# Reshaping an antibody interface with a nuclear transport factor 2 family protein

Our target was a nuclear transport factor 2 family protein from Actinomycetes: MADAYDVTHARVNRASVLAVFRAAYEAGDLAGLVRLLHPDAVYVTDGGGKVSAARKLIHGGERIAAVMVRTGRQWHPDRIDFAEVGGELALMFYREGRVYSVDTVQITDGLITAYRRVINPDKLVRV

Our starting binder was this antibody Fv: VH: EVQLQQSGAELVRAGSSVKMSCKASGYTFTNYNMNWVKQRPGQGLEWIGYINPAWDYAKYNEKFKGKTTLTVDKSSSTAYMQLRSLTSEDSAVYFCAREVFDDDEFTTDYWGQGTTLTVSS VL: DIQMTQTTSSLSASLGDRVTISCRASQDILDFLNWYQQKPDGTVSLLIYYASTLHSGVPSRFSGSGSGTDYSLTISNLEQEDIATYFCQQDLRDPWTFGGGTKLEIK

Structure prediction before any mutation:
């Protein structure tokens, strides 16, 4: 009972956070994104930096939210689906029928504590 | 070399509409947003809005909703701005500016030369 | 909306001088601050983005500094071609907003 309740409750909480995140992201809602991000959250992107072997690391929920609003302006997905990647829920970002980004999140106590974005999974430069 | 070439000066009557253009070259048009900015004589700069040319999505400064429509023609790499119900307050220079994005850095790195609009009574 | 204020509307300086232009935001803009140069013919160019990053091709005598709500553009070794109006702009959130501009003149 406790194990089944805990697993089910954890899945519902993550799905709820991702659904609210998707809505805020689609709306460019800076305040909404800030409320979903832990103040000490970290953002990591792969393939989106200036050096292909290096990752950019961004600290802070407010700064991450600002970046997320800006990425929504540039890429402006026509569809964002939830999917399973490596046993975790993820966001699949589409443009013109193609996935251009796969984003995974770590969620603790209803807040995003880590956000990993992989742009162009085949490491193609799209920018 | 990135270039934004804007259409020529316009003299139009109050109450009418005008559509001005911004032709892009030297880059992949659909990969960058296009912003529009208003500058009245002796005044500062006002952001009008942007258009994402990949699928014709535009977002407007609330002050310009109902006044402006932003569109693109992908085949000619051209962005357009239409202003309607013109008044003397619309007399200004209008700029297009390309928006470049890196993950944590934004910029409007290239600006068109501006289109001067004069609205006559 | 985030208000951007450039309290100095014009400056006069001599060739070779070091000039500093100030910009203040009504709230923390997290270094999302750009500087633009508008020449007398109306041409607008990006100088500095993200508070302190020099745009490609801009002379190194231009630099940006500041954080939070207070930002500055510095021109060292002022040259004749630097006659222009300088605008700051925040791009943290929509609507993007600009300072009122600082017109730089050579004595």
């Amino acid at each position: 009972m406790a194990d089944a309740y805990d697993v089910t409750h954890a899945r519902v909480n993550r799905a709820s956070v991702l659904a609210v995140f998707r809505a805020a992201y689609e709306a460019g809602d800076l305040a909404g994104l800030v409320r979903l991000l832990h103040p000490d959250a970290v953002y990591v992107t792969d393939g989106g930096g200036k050096v292909s072997a290096a990752r950019k690391l961004i600290h802070g929920g407010e700064r991450i939210a600002a970046v997320m609003v800006r990425t929504g302006r540039q890429w402006h997905p026509d569809r964002i689906d939830f999917a399973e990647v490596g046993g975790e829920l993820a966001l699949m970002f589409y443009r013109e029928g193609r996935v251009y980004s796969v984003d995974t999140v770590q969620i603790t106590d209803g807040l995003i504590t880590a956000y990993r974005r992989v742009i162009n999974p085949d490491k193609l430069v799209r920018v | 070399e990135v270039q934004l070439q804007q259409s020529g000066a316009e003299l139009v009557r109050a109450g009418s509409s005008v559509k001005m253009s911004c032709k892009a070259s030297g880059y992949t048009f659909t990969n960058y947003n296009m912003n529009w900015v208003k500058q009245r004589p002796g005044q500062g700069l006002e952001w009008i809005g942007y258009i994402n040319p990949a699928w014709d999505y535009a977002k407007y400064n609330e002050k310009f909703k109902g006044k402006t429509t932003l569109t693109v023609d992908k085949s000619s790499s051209t962005a357009y701005m239409q202003l309607r119900s013109l008044t003397s307050e619309d007399s200004a220079v209008y700029f297009c500016a390309r928006e470049v994005f890196d993950d944590d850095e934004f910029t409007t790195d290239y600006w068109g030369q501006g289109t001067t609009l004069t609205v006559s009574s | 909306d985030i208000q951007m204020t450039q309290t100095t509307s014009s400056l006069s300086a001599s060739l070779g001088d070091r000039v500093t232009i100030s910009c203040r935001a009504s709230q923390d803009i997290l270094d999302f601050l750009n500087w633009y140069q508008q020449k007398p013919d109306g041409t607008v160019s990006l100088l500095i983005y993200y508070a302190s990053t020099l745009h490609s091709g801009v002379p190194s005598r231009f630099s940006g500094s500041g954080s939070g709500t207070d930002y500055s553009l510095t021109i060292s070794n002022l040259e004749q071609e630097d006659i222009a109006t300088y605008f700051c702009q925040q791009d943290l959130r929509d609507p993007w907003t600009f300072g009122g501009g600082t017109k730089l003149e050579i004595k």

The site centred on a target helix bearing Arg63, Arg70 and Arg73, with Lys56 and Ile58 on a nearby strand. The antibody met this basic surface with acidic and aromatic side chains from its heavy chain (HC) and light chain (LC). I will label binder residues HC or LC, numbered sequentially along each chain; unlabelled residues belong to the target. All structures and outcomes here were predictions, with no measured affinities behind them.

## The heavy-chain loops

Trial 1 combined HC p.Tyr50Phe with HC p.Asp104Tyr, and predicted binding was improved. HC Phe50 lay against Arg73, as the tyrosine had. HC Asp104 had formed a salt bridge with Lys56 and touched Ile58. HC Tyr104 spread across Tyr43, Thr45, Lys56, Ile58 and Val67, hydrogen bonding to the Thr45 side chain and the backbones of Thr45 and Lys56. Meanwhile, HC Glu105 took over the salt bridge and HC Phe101 reached Trp75. The broader packing offered a plausible explanation, though neither replacement was tested alone. Both were carried forward.

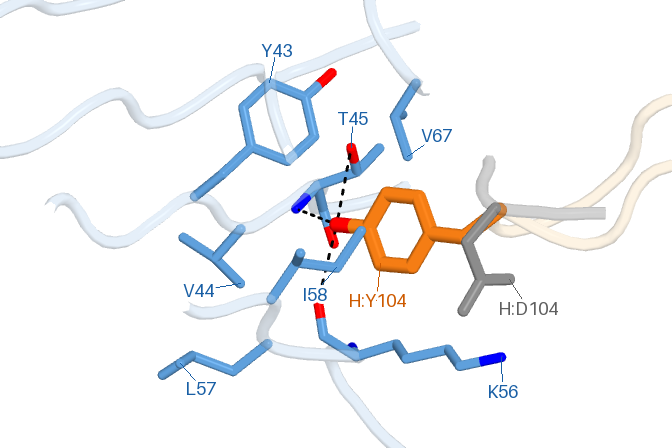
HC p.Asp104Tyr is shown near Tyr43, Thr45, Lys56, Ile58 and Val67, with the old side chain gray, the new one orange and target residues blue. In every panel, a dashed line is a polar contact in that particular model; the discussion ignores those that don't recur across predictions.

Trial 2 made HC p.Asn33Asp, HC p.Phe50Tyr and HC p.Tyr104Asp. The predicted effect was strongly negative, and no reliable complex emerged. Notice that this was simply the starting antibody plus HC Asp33. That cast suspicion on the new charge, placed where asparagine had only grazed Arg73 and Gln74, on top of losing the earlier gain.

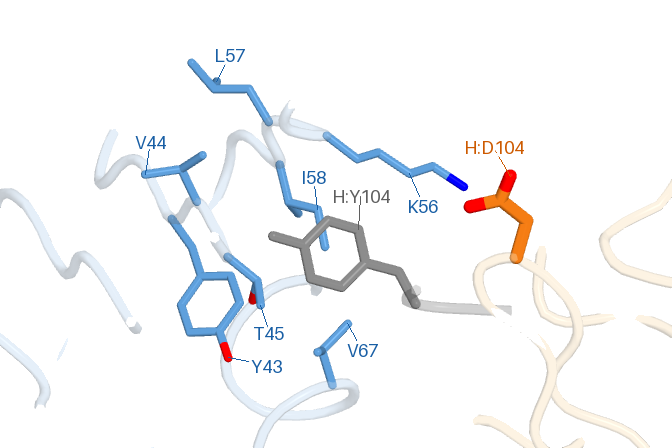
HC p.Tyr104Asp is laid onto the earlier design's pose beside Thr45, Lys56, Ile58 and Val67.

With HC p.Asn33Thr in trial 3, predicted binding was essentially unchanged. Threonine brushed Gln74, much as asparagine had brushed Arg73 and Gln74. Either small, neutral side chain apparently fitted, and HC Asn33 stayed.

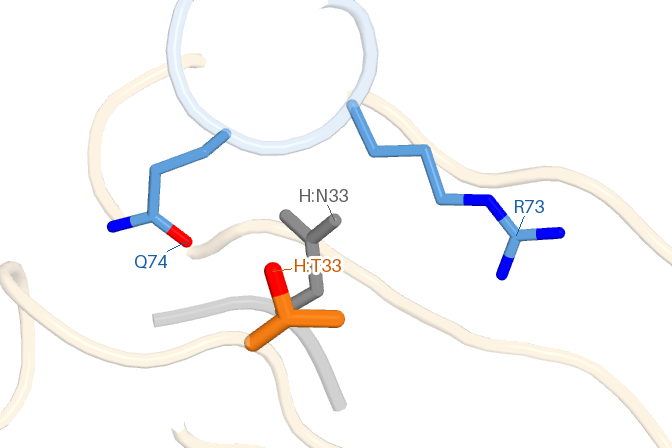
HC p.Asn33Thr appears beside Arg73 and Gln74.

Trial 4 paired HC p.Phe50Lys with HC p.Phe101Tyr and was expected to reduce affinity greatly. HC Phe50 had rested on Arg73, and HC Phe101 on Thr71, Gln74 and Trp75, but the variant could not be placed with confidence. Lysine might have repelled Arg73, or the added hydroxyl might have lacked room. Neither was kept.

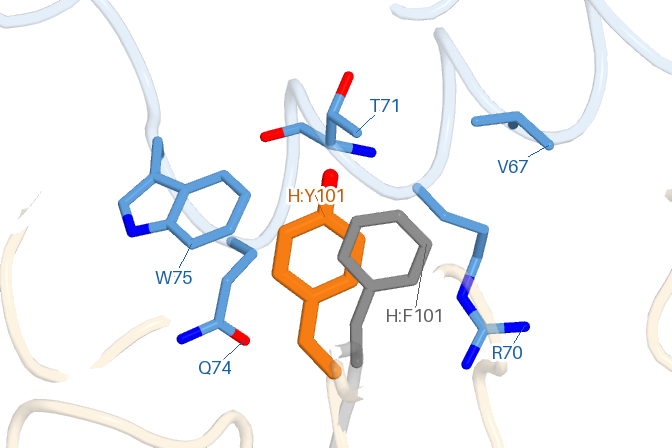
HC p.Phe101Tyr is overlaid on the earlier design's pose near Thr71, Gln74 and Trp75.

## Around Ala66, Arg70 and the neighbouring strands

In trial 5, LC p.Leu30Phe had a roughly neutral predicted effect. Leucine had touched Glu62, with its backbone hydrogen bonded to Arg63, whereas phenylalanine leaned on Ala66. Extra packing appeared elsewhere, at Arg73 and His76, but gains and losses seemed to cancel, so leucine remained.

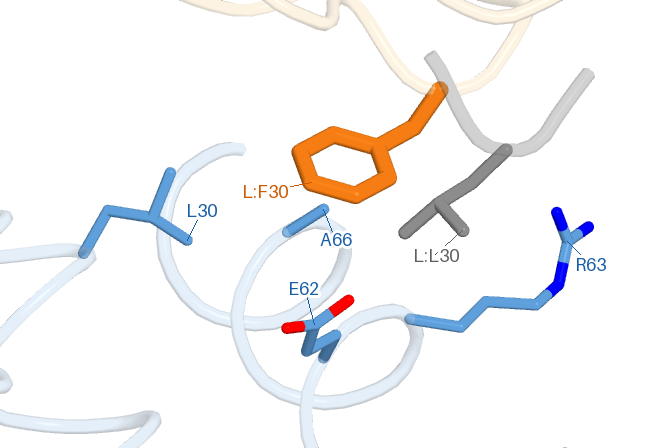
LC p.Leu30Phe is drawn with target Leu30, Glu62, Arg63 and Ala66.

Trial 6 brought together HC p.Tyr104Ile, LC p.Tyr50Trp and LC p.Leu92Met, and predicted binding was reduced. HC Ile104 still met Lys56, Ile58 and Val67, but lacked tyrosine's hydrogen bonds and its reach to Tyr43 and Thr45. LC Trp50 lost the hydrogen bond to Arg63, and LC Met92 touched target Leu30 instead of Ala66. The missing polar contacts may have outweighed a new salt bridge from HC Asp102 to Lys56. The set was dropped.

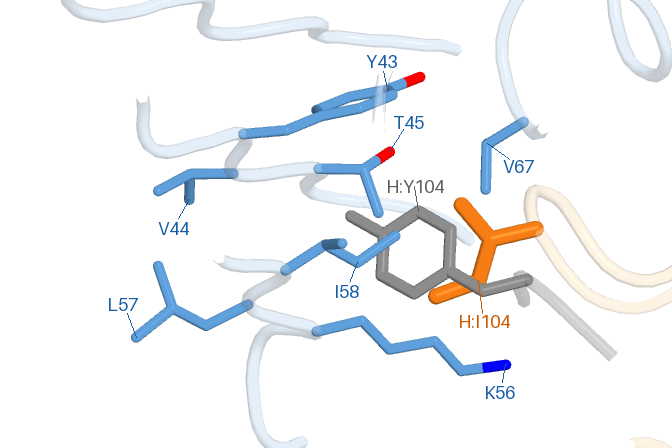
HC p.Tyr104Ile is shown among Tyr43, Thr45, Lys56, Ile58 and Val67.

Trial 7, LC p.Asp91Thr, was expected to enhance affinity greatly. Aspartate had formed a salt bridge with Arg70; threonine hydrogen bonded to it through both side chain and backbone. Elsewhere, HC Ala54 and HC Trp55 reached Arg126 and HC Phe106 met Arg73, while HC Tyr104 left Tyr43 and HC Glu105 lost its bridge to Lys56. Why would giving up a charge pair help? Burying a carboxylate means stripping away tightly held water, so a neutral partner may have held Arg70 at lower cost. This became the best design so far.

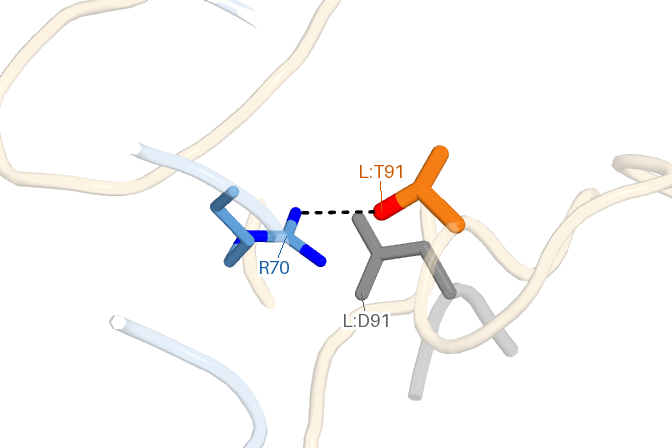
LC p.Asp91Thr is seen next to Arg70.

For trial 8, the replacements were HC p.Asn33Asp, LC p.Thr91Asp and LC p.Arg93Ser. Predicted binding was sharply reduced, with no dependable pose to inspect. HC Asn33 and LC Arg93 had made only glancing contacts, with Gln74 and target Leu30 respectively. Losing LC Thr91 probably hurt, and HC Asp33 had again accompanied an uncertain complex, but the blame could not be divided. None was retained.

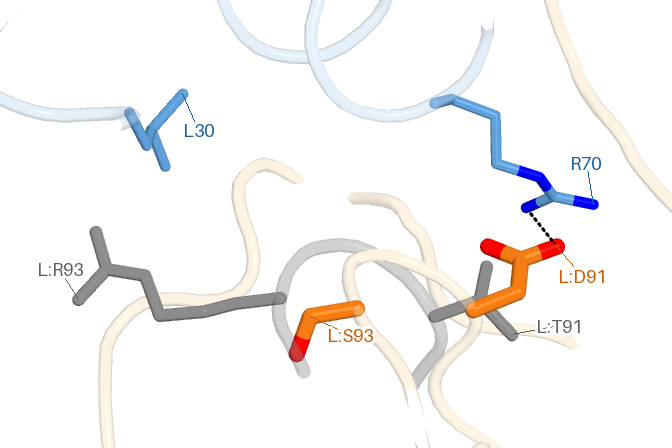
LC p.Thr91Asp and LC p.Arg93Ser appear with target Leu30 and Arg70.

Trial 9 tested HC p.Tyr104Arg alone, and the predicted effect was strongly negative. Tyrosine had by then covered Ile58, Val67 and Thr71, its backbone hydrogen bonded to Arg70. Arginine kept only Ile58. Packing against Arg126 also vanished, and new hydrogen bonds from the first HC loop to Arg73 and Gln74 did not compensate. A flexible cation seemed a poor substitute for a ring on this partly hydrophobic patch with basic neighbours, and tyrosine stayed.

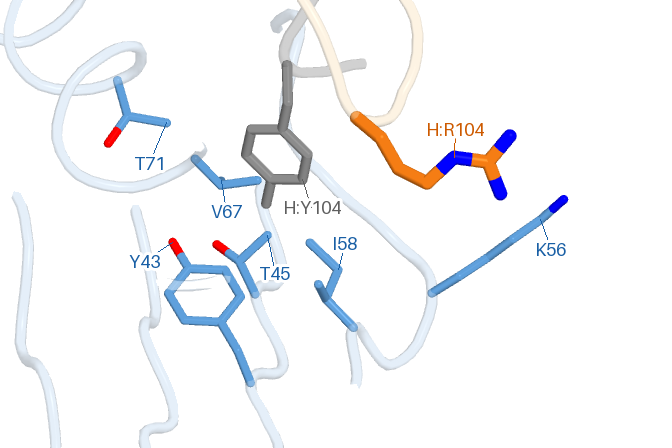
HC p.Tyr104Arg is drawn near Lys56, Ile58, Val67 and Thr71.

Trial 10 combined LC p.Phe32Tyr, LC p.Tyr50Gln and LC p.Arg93Ile, with a positive predicted effect. LC Tyr32 preserved the ring's contact with Ala66 and Arg70. LC Gln50 gave up the hydrogen bond to Arg63 and found no lasting partner, while LC Ile93 settled against target Leu30, which arginine had only skimmed. HC Ala54 eased away from Arg126. Better hydrophobic contact and less positive charge could have explained the gain, although no replacement was isolated. All three entered the best design so far.

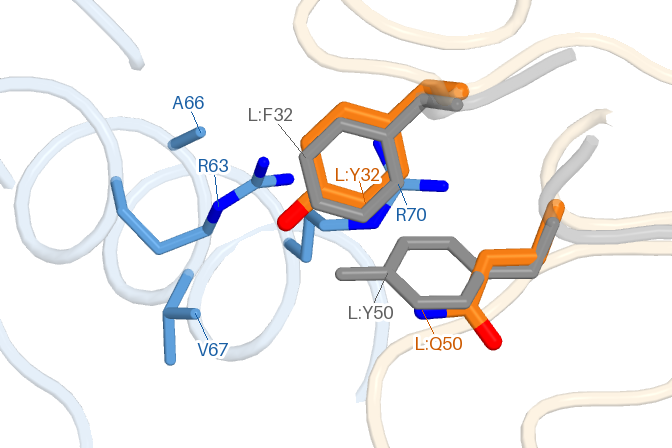
LC p.Phe32Tyr and LC p.Tyr50Gln are shown with Arg63, Ala66, Val67 and Arg70.

HC p.Glu105Asp, in trial 11, left predicted binding about the same. Both acids made only marginal contact with Arg70, so side-chain length presumably mattered little. Glutamate was retained.

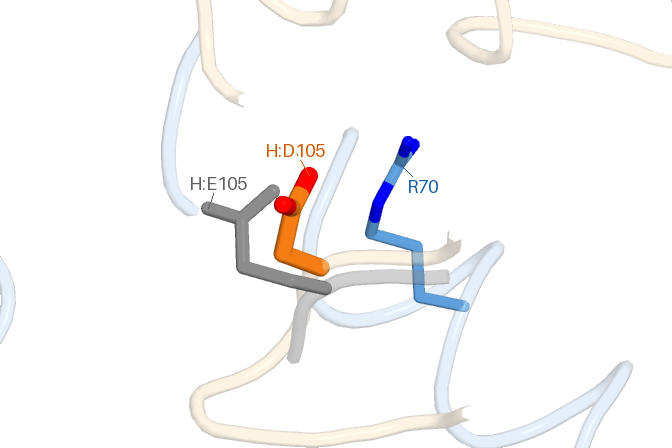
HC p.Glu105Asp appears beside Arg70.

Trial 12 introduced HC p.Ala54Trp, HC p.Asp103Ala and HC p.Tyr104Lys, a set expected to reduce affinity substantially. HC Trp54 reached Arg126, but HC Trp55 lost both that residue and Glu96. HC Ala103 traded a salt bridge with Lys56 for simple packing and a backbone hydrogen bond to Arg70. HC Lys104 merely grazed Arg70, abandoning tyrosine's broad footprint and its hydrogen bond to Thr45. That loss echoed trial 9, though the other replacements could have contributed. All were discarded.

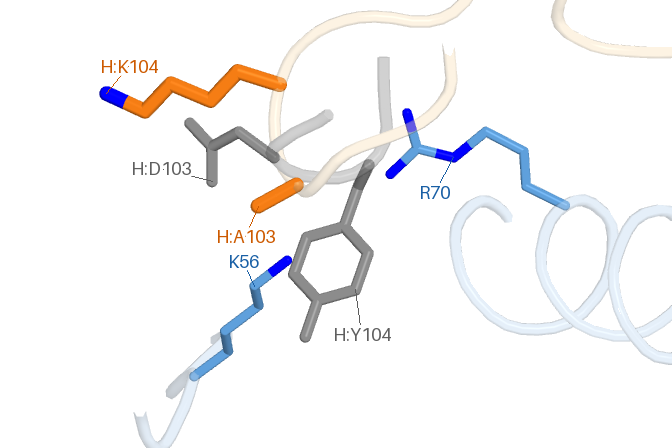
HC p.Tyr104Lys and HC p.Asp103Ala are shown near Lys56 and Arg70, with the old binder laid onto the new pose.

## The helix from Arg70 to Trp75

In trial 13, LC p.Asp31Gly, LC p.Tyr32Trp and LC p.Asp94Ser came together. Predicted binding was greatly reduced, and no trustworthy arrangement was found. LC Asp31 had scarcely reached Arg63, LC Tyr32 had covered Ala66 and Arg70, and LC Asp94 had formed a salt bridge with Arg73. A looser loop, an oversized ring or the missing charge might each have been responsible, and the set was left behind.

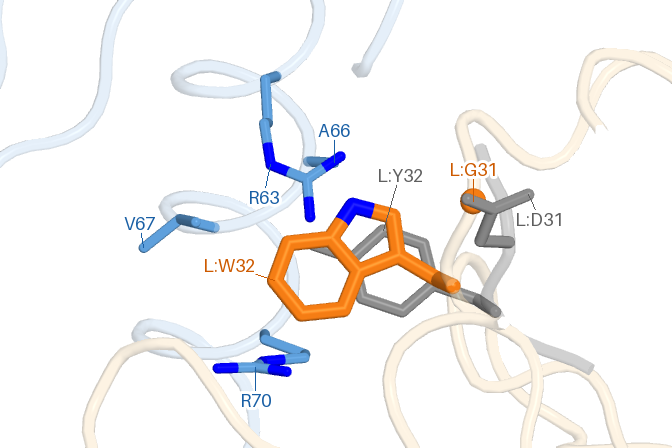
LC p.Tyr32Trp and LC p.Asp31Gly are drawn with Arg63, Ala66, Val67 and Arg70.

Trial 14 made the single replacement HC p.Phe101Leu, whose predicted effect was strongly negative. Phenylalanine had nestled against Arg70, Gln74 and Trp75, while leucine held no consistent contact. HC Trp55 also left Glu96 and Arg126, although HC asparagines gained hydrogen bonds to Arg73. Hydrophobicity alone was apparently insufficient without the reach and flat face of a ring, and phenylalanine stayed.

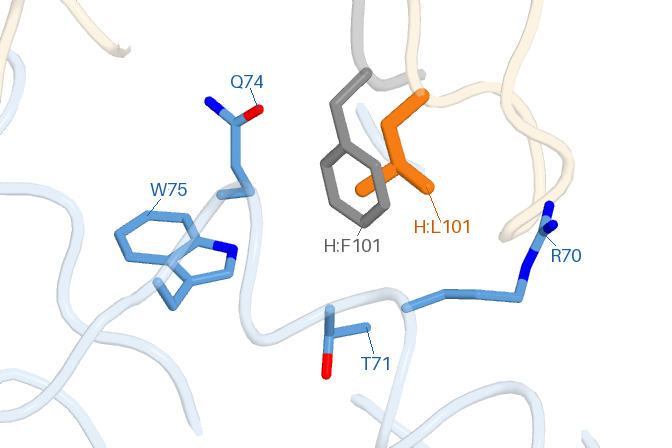
HC p.Phe101Leu is seen among Arg70, Thr71, Gln74 and Trp75.

After LC p.Asp94Glu in trial 15, predicted binding was effectively unchanged. The longer acid preserved the salt bridge with Arg73, though HC Trp55 slipped off Glu96. Charge may have mattered more than length here. Aspartate remained.

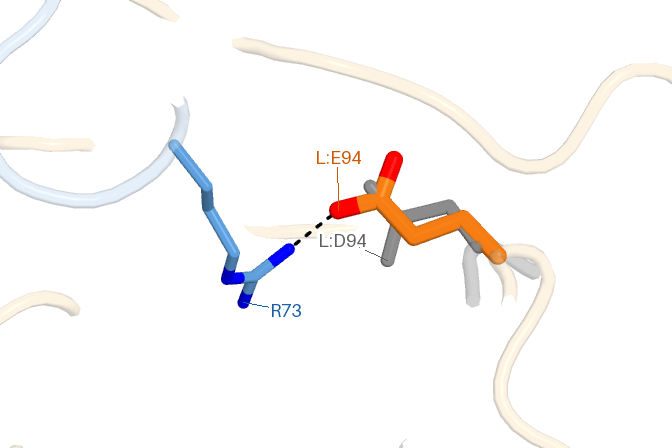
LC p.Asp94Glu is shown next to Arg73.

Trial 16 paired HC p.Glu99Met with HC p.Phe101Glu, and predicted binding fell steeply, leaving the pose unresolved. One replacement removed an acid paired with Arg73; the other put a charge in place of the ring against Arg70, Gln74 and Trp75. Trial 14 suggested that losing the ring could have sufficed, so the cost of losing HC Glu99 remained unknown. Neither was adopted.

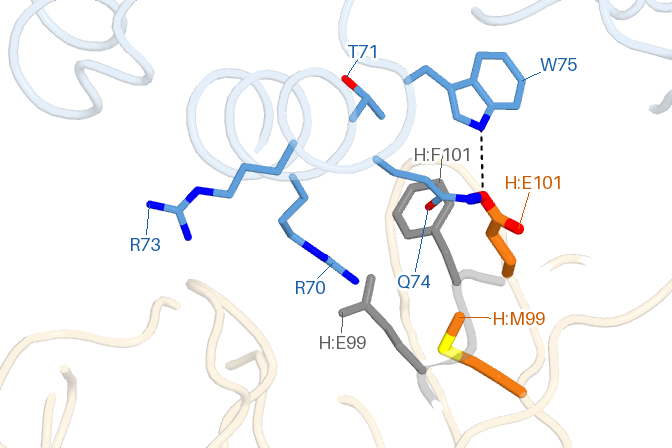
HC p.Phe101Glu and HC p.Glu99Met appear with Arg70, Arg73, Gln74 and Trp75.

Trial 17 joined HC p.Phe101Trp to LC p.Asp31Glu, and the predicted effect was about neutral. HC Trp101 kept Arg70 and Gln74 and exchanged Trp75 for Thr71. LC Glu31 turned a faint contact with Arg63 into a salt bridge, while LC Leu30 lost its backbone hydrogen bond there and HC Tyr104 left Ile58. A larger ring seemed acceptable, at least in this pairing, but neither replacement was carried forward.

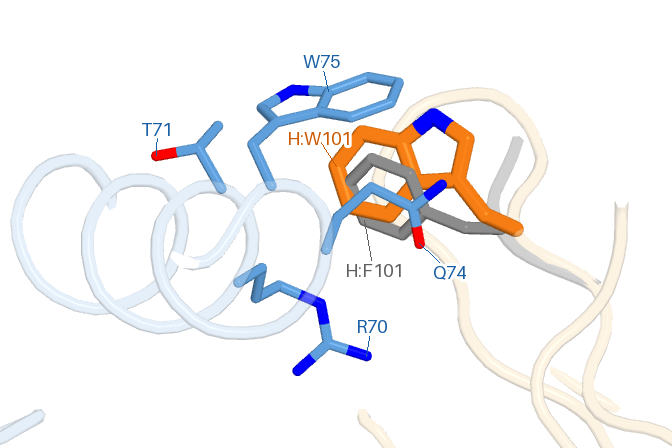
HC p.Phe101Trp is drawn beside Arg70, Thr71, Gln74 and Trp75.

## The whole interface

The best design overall came from trial 10: VH: EVQLQQSGAELVRAGSSVKMSCKASGYTFTNYNMNWVKQRPGQGLEWIGFINPAWDYAKYNEKFKGKTTLTVDKSSSTAYMQLRSLTSEDSAVYFCAREVFDDYEFTTDYWGQGTTLTVSS VL: DIQMTQTTSSLSASLGDRVTISCRASQDILDYLNWYQQKPDGTVSLLIYQASTLHSGVPSRFSGSGSGTDYSLTISNLEQEDIATYFCQQTLIDPWTFGGGTKLEIK

It carried HC p.Tyr50Phe, HC p.Asp104Tyr, LC p.Phe32Tyr, LC p.Tyr50Gln, LC p.Asp91Thr and LC p.Arg93Ile. Its interface was modelled with confidence, and predicted binding was greatly improved over the start.

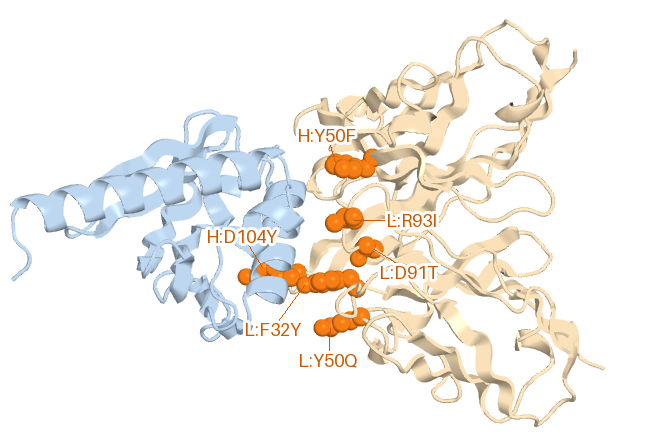
The whole final complex shows the target in pale blue, the binder in pale orange and the side chains that differ from the start as orange spheres.

So what did this target want? The predictions favored tyrosine at HC 104, spanning Thr45, Lys56, Ile58, Val67 and Thr71, and an aromatic ring, phenylalanine or possibly tryptophan, at HC 101. Beside Arg70, they preferred neutral threonine to aspartate at LC 91, with phenylalanine or tyrosine at LC 32. Around Arg73, the favored designs kept acids at HC 99 and LC 94, along with rings at HC 50, HC 106 and LC 96. At the edges, HC Trp55 covered Arg95, Glu96 and Arg126, and LC Ile93 met target Leu30, though neither was tested alone.

The predictions argued against a cation at HC 104 and against leucine at HC 101. More tentatively, since these came in combinations, they disfavored aspartate at HC 33, lysine at HC 50 and removal of the acids facing Arg73. Basic as this surface was, the predictions favored acids only at selected positions, with aromatic packing and neutral hydrogen bonds carrying much of the rest.